The target is a DUF6950 domain-containing protein. Its binding site combines strands, loops and a helical stretch, with aromatic side chains set among charged ones.

The target sequence is: MAELRMTELLSAFLDEYRIRPWNPGVDVDCCLFLAEWAMVIGHPDPAAHLRGTYSDEAGFREIIIQAGGAVAIVEGCTATINAKRVQQPAPGDIGVIGSPTNIFRQFGAIFDGERWLVRYENSIGPLAATSLAIWRL

The starting design is a 69-residue minibinder: MILLKKEYIQTLTYESEKGEKTIYIYHIRTIDENGKIIDELKPEWEDDDDNDDSAFFLVLREVFNPFEQ

All structures and binding outcomes described here are computed, and none has been measured.

The binder's third strand runs past target Glu114, Arg115 and Pro126 through Ala128. Its helix faces target Trp22, Phe60, Phe104, Phe107 and Tyr120. Each variant is compared with the current lead, initially the starting design, and a mutation is kept only if predicted binding improves.

The first variant changes binder aspartate 53 to proline, and in the prediction it looks like a large step backward. Asp53, in the helix, lies against target Arg61 and forms a salt bridge with it. The variant cannot be placed reliably on the target, so the cause must be inferred: proline removes the charge and may also distort the helix.

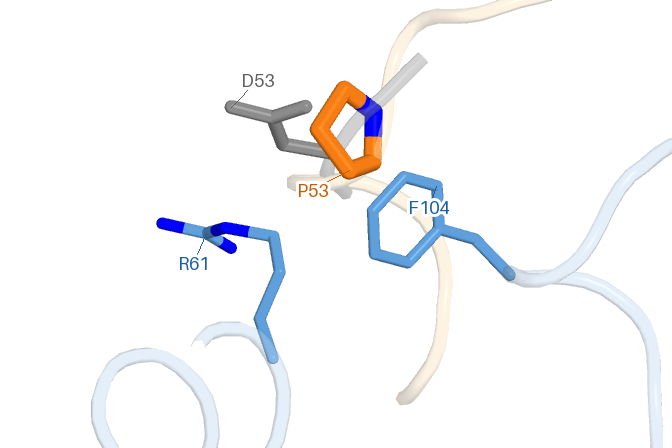
Aspartate 53 to proline, with the old side chain in gray, the new one in orange, and target Arg61 and Phe104 in blue. Throughout, dashed lines are the polar contacts of just the one model drawn; the text goes by what most predictions agree on, which may be fewer bonds.

If binder phenylalanine 57 is changed to histidine, binding is likely to be much poorer. This helix residue rests against target Trp22, Glu57 and Phe60, whereas the variant has no well-defined binding mode. Histidine keeps a ring, but a smaller, more polar one that probably suits the aromatic neighbors less well.

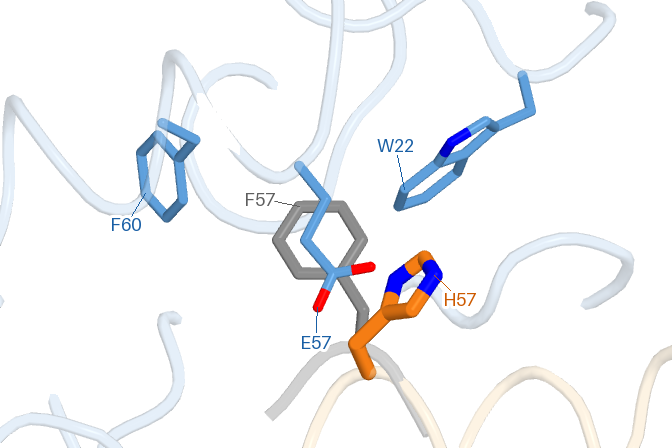
Phenylalanine 57 to histidine, overlaid on the lead's pose, with target Trp22, Glu57 and Phe60.

In the case of binder valine 63 to tryptophan, predicted binding suffers greatly. Val63 sits in the loop after the helix and touches target Tyr120. No dependable complex emerges with tryptophan, whose double ring may be too large for the space valine occupies.

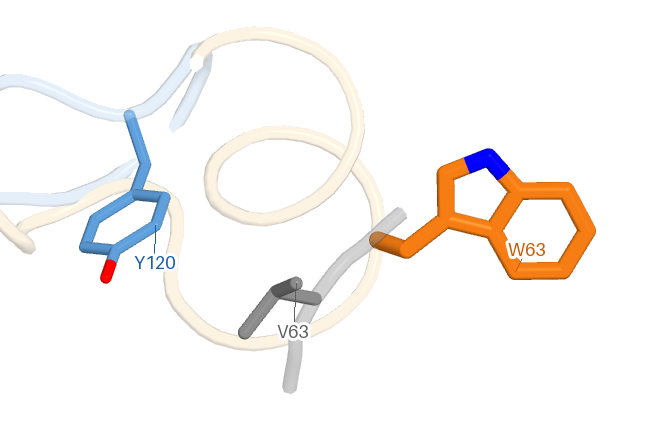
Valine 63 to tryptophan, overlaid on the lead's pose, with target Tyr120.

There is reason to expect that changing binder leucine 41 to threonine makes binding weaker. Leu41, in the third strand, forms a backbone-to-backbone hydrogen bond with target Ala128, and the variant's placement is uncertain. Threonine offers the same backbone groups, so that contact does not explain the loss.

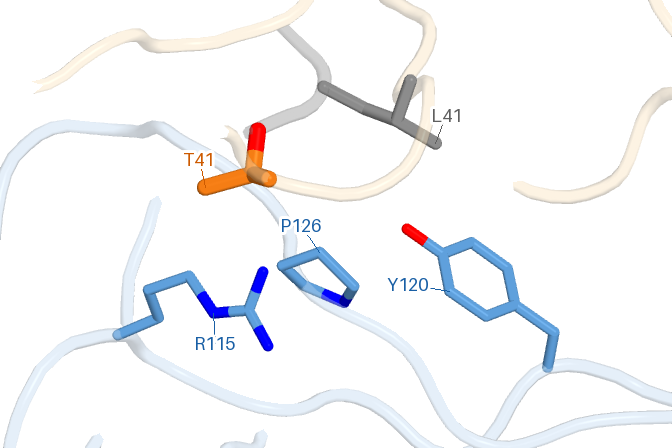
Leucine 41 to threonine, overlaid on the lead's pose, with target Arg115, Tyr120 and Pro126.

With binder tryptophan 45 to glutamine, the modelled association seems to deteriorate sharply. Trp45, further along the strand, lies against target Arg105. An indole ring offers arginine a broad, electron-rich face that glutamine lacks, which may be why the variant finds no clear fit.

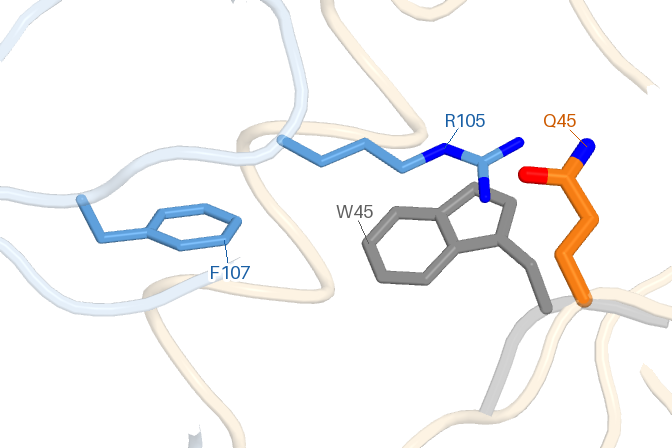
Tryptophan 45 to glutamine, overlaid on the lead's pose, with target Arg105 and Phe107.

The binder is next modified through phenylalanine 57 to arginine, and its predicted affinity falls steeply. Arginine might seem a partner for target Glu57, but no trustworthy arrangement supports that pairing. Together with the histidine result, this suggests that the position needs a nonpolar ring against target Trp22 and Phe60.

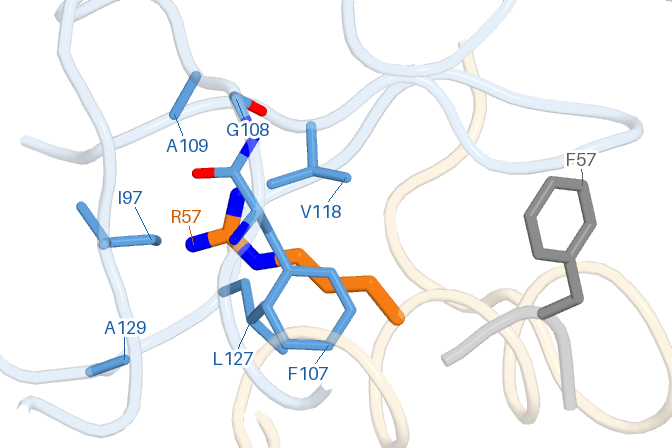
Phenylalanine 57 to arginine, overlaid on the lead's pose, with target residues including Phe107, Val118 and Leu127.

Frankly, the binder's lysine 36 to asparagine mutant looks like a major setback for predicted binding. Lys36, in the third strand, contacts target Glu114 and forms a salt bridge with it. The variant's contacts cannot be assigned, but a short, neutral asparagine could not preserve that charge pair.

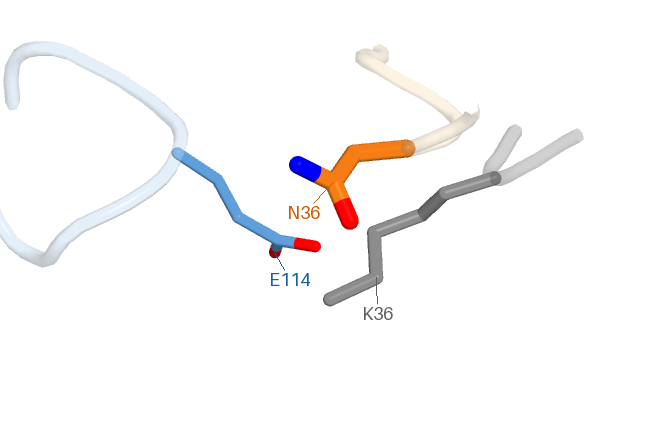
Lysine 36 to asparagine, overlaid on the lead's pose, with target Glu114.

If binder aspartate 48 is changed to serine, binding is expected to be far poorer. Asp48 lies in the loop between strand and helix and only grazes target Arg105, yet the variant has no settled position on the target. So slight a contact hardly explains the result, although the loop's charge or shape may matter.

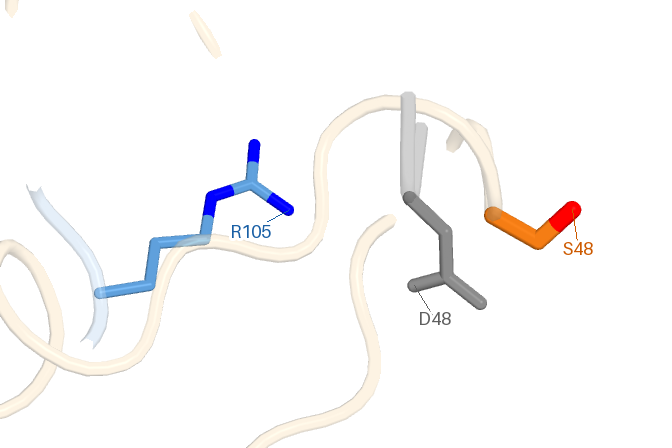
Aspartate 48 to serine, overlaid on the lead's pose, with target Arg105.

As for binder phenylalanine 56 to isoleucine, computed binding suffers badly. From the helix, Phe56 nestles among target Cys30, Phe60, Phe104, Gln106 and Phe107. Isoleucine yields no convincing complex. It is hydrophobic too, but its shorter, branched side chain probably cannot fill the space of a flat ring.

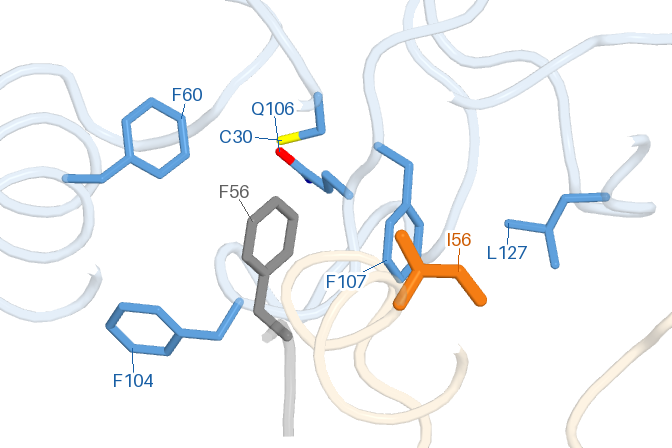
Phenylalanine 56 to isoleucine, overlaid on the lead's pose, with target residues including Cys30, Phe60, Phe104 and Phe107.

There is reason to expect that changing binder arginine 61 to serine makes binding much weaker. This helix arginine forms a salt bridge with target Glu57 and leans on target Glu121. Where the variant would sit is unclear, and serine presumably lacks both the reach and the charge to engage these acidic residues.

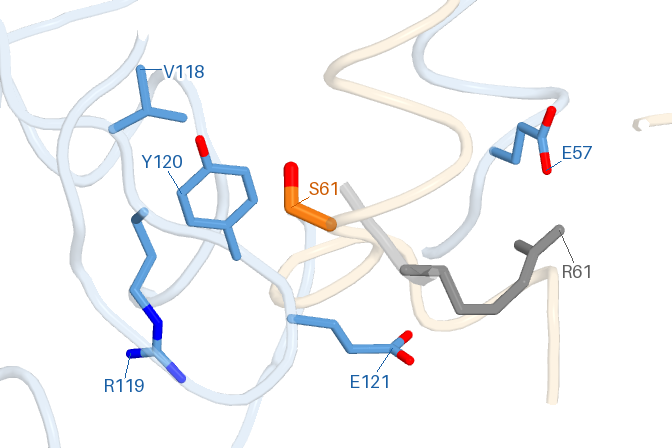
Arginine 61 to serine, overlaid on the lead's pose, with target residues including Glu57, Tyr120 and Glu121.

With binder threonine 22 to lysine, the modelled association seems to improve. Position 22 is in the second strand, and neither residue keeps a steady contact with the target. Elsewhere, binder Phe56 loses its contact with target Gln106. These contacts do not explain the gain, which may arise within the binder itself. The Lys22 variant becomes the current lead.

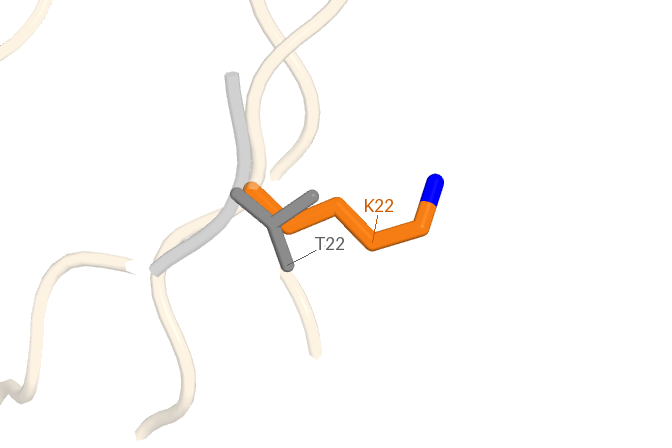
Threonine 22 to lysine, with no target residue near enough to be drawn.

When this lead is modified through aspartate 53 to proline, its predicted affinity falls a long way. Binder Asp53 here touches target Phe104 as well as its salt-bridge partner, target Arg61. Proline again leaves the complex poorly defined, so Lys22 does not appear to compensate.

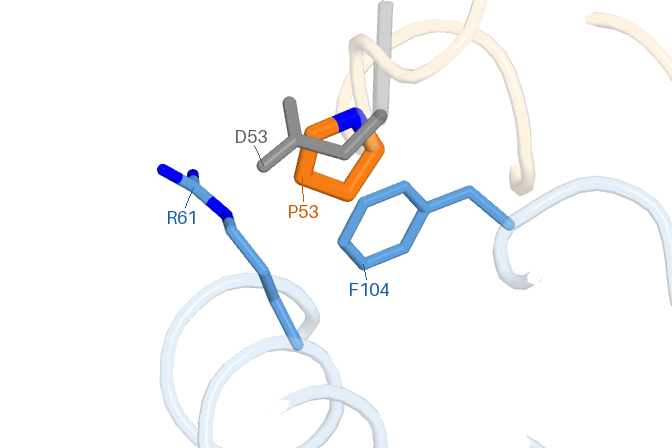
Aspartate 53 to proline, with target Arg61 and Phe104.

The binder's aspartate 48 to glutamate mutant looks like an improvement in predicted binding. Where Asp48 only brushes target Arg105, Glu48 makes a backbone hydrogen bond to target Asn102. Unlike serine, glutamate preserves the negative charge, and its extra length may let the loop settle differently. Glu48 joins Lys22 in the current lead.

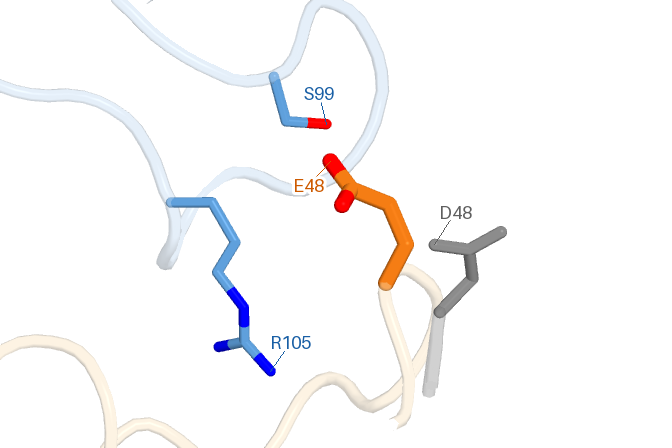
Aspartate 48 to glutamate, with target Ser99 and Arg105.

If binder glutamate 40 is changed to aspartate, binding is predicted to be much poorer. Glu40, in the third strand, lies across target Arg115, Pro126 and Ala128, while the variant cannot be positioned with any assurance. The charge is unchanged, so in this lead the loss probably reflects aspartate's shorter reach or its lower preference for strands.

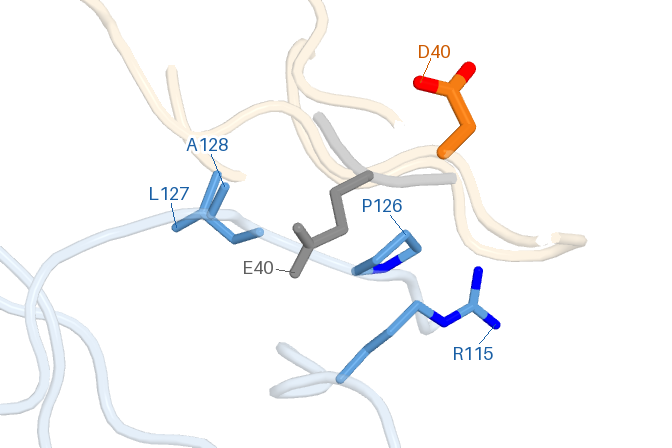
Glutamate 40 to aspartate, overlaid on the lead's pose, with target Arg115, Pro126, Leu127 and Ala128.

In the case of binder proline 43 to isoleucine, predicted binding improves greatly. Pro43, in the third strand, touches target Leu127, and Ile43 keeps that contact while also reaching target Phe107. Binder Leu41 gains a backbone-to-backbone hydrogen bond with target Pro126, and binder Leu60 now meets target Trp22. In exchange, binder Lys42 leaves target Ala128, and binder Phe56 leaves target Ile64.

Proline has no backbone amide hydrogen and fits poorly in a regular strand, whereas isoleucine favors strands and offers more nonpolar surface. The gain plausibly comes from both better strand pairing and fuller hydrophobic packing. Ile43 is carried forward with Lys22 and Glu48.

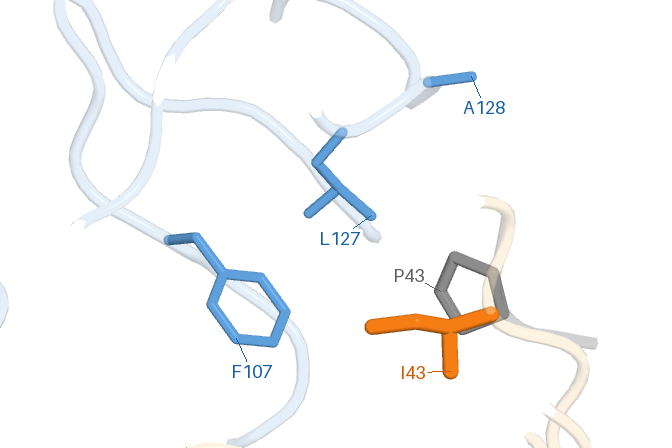
Proline 43 to isoleucine, with target Phe107, Leu127 and Ala128.

There is reason to expect that returning binder glutamate 48 to aspartate makes binding neither appreciably stronger nor weaker. Both residues now make the backbone hydrogen bond to target Asn102. With Ile43 present, the loop apparently reaches that position with either acidic side chain. The current lead keeps Glu48.

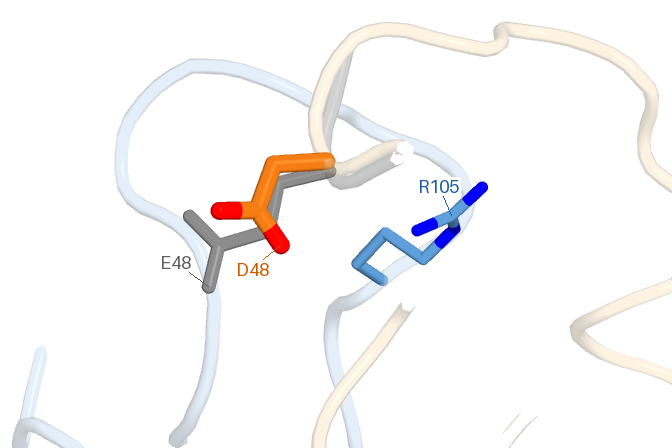
Glutamate 48 to aspartate, with target Arg105.

With binder glutamate 40 to aspartate, now made alongside Ile43, the modelled association seems to hold. Asp40 still touches target Arg115 and Ala128, and trades contact with Pro126 for hydrogen bonds to the backbone of target Leu127 and Ala128. Binder Leu41 rests against target Pro126 but loses its hydrogen bond there. Binder Ile43 and Leu60 lose contact with target Phe107 and Trp22, respectively.

These gains and losses appear to cancel, and Glu40 stays. The same mutation is very costly alongside Pro43, which suggests that a better-seated strand can accommodate the shorter side chain.

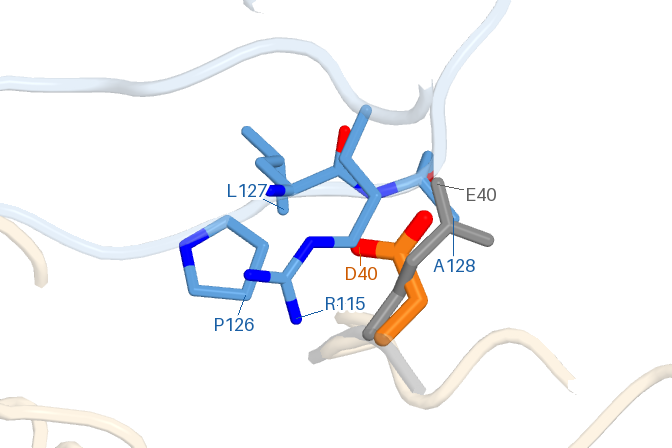
Glutamate 40 to aspartate, with target Arg115, Pro126, Leu127 and Ala128.

The binder is then modified through phenylalanine 56 to lysine, and its computed affinity drops sharply. In the current lead, Phe56 sits against target Phe104 and Phe107. Lysine gives no credible bound arrangement, probably because it removes the ring, as isoleucine does, and also brings a charge into nonpolar surroundings.

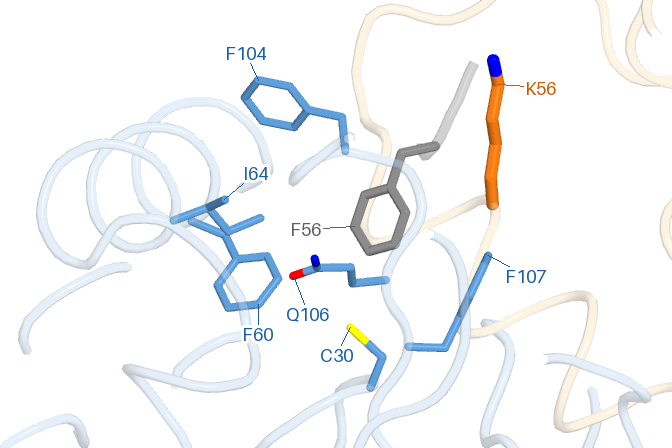
Phenylalanine 56 to lysine, overlaid on the lead's pose, with target residues including Phe60, Phe104 and Phe107.

Made in the current lead, the tryptophan 45 to glutamine mutant looks like a large step backward in the prediction. Binder Trp45 now contacts target Phe107 as well as Arg105, and glutamine again leaves the binding mode unresolved. The large ring seems to matter even with Ile43 nearby.

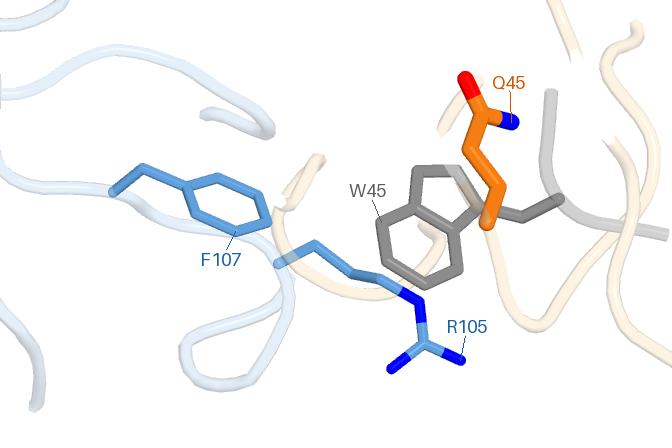
Tryptophan 45 to glutamine, overlaid on the lead's pose, with target Arg105 and Phe107.

The best design of the series carries threonine 22 to lysine, proline 43 to isoleucine and aspartate 48 to glutamate. It is predicted to bind far better than the starting design, and its interface is modelled with confidence.

Its sequence is: MILLKKEYIQTLTYESEKGEKKIYIYHIRTIDENGKIIDELKIEWEDEDDNDDSAFFLVLREVFNPFEQ

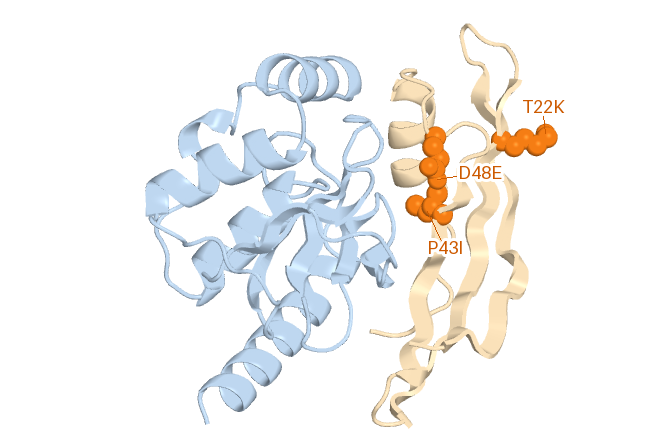
The whole final complex, with the target in pale blue, the binder in pale orange and the side chains that differ from the start as orange spheres.

Against this target, the predictions favor a binder strand that pairs through the backbone of Leu41 with target Pro126 and Ala128. Along that strand they favor a long, positive side chain at position 36 for target Glu114, a strand-forming hydrophobic residue at 43 for target Phe107 and Leu127, and tryptophan at 45 for target Arg105 and Phe107. Glutamate is the safer choice at binder positions 40 and 48, although aspartate does about as well at either once Ile43 is present. Lysine is preferred to threonine at 22, without a direct contact to explain it.

On the binder's helix, the predictions favor phenylalanine at 56 against target Phe104 and Phe107, and at 57 against target Phe60. Complementary charges flank these rings, with binder Asp53 facing target Arg61 and binder Arg61 facing target Glu57. A compact nonpolar residue at 63 suits target Tyr120. The changes to avoid in the binder are proline at 43 or 53, threonine at 41, serine at 48, tryptophan at 63, removal of the salt bridges, and replacement of the interface's aromatic rings with smaller, polar or charged side chains.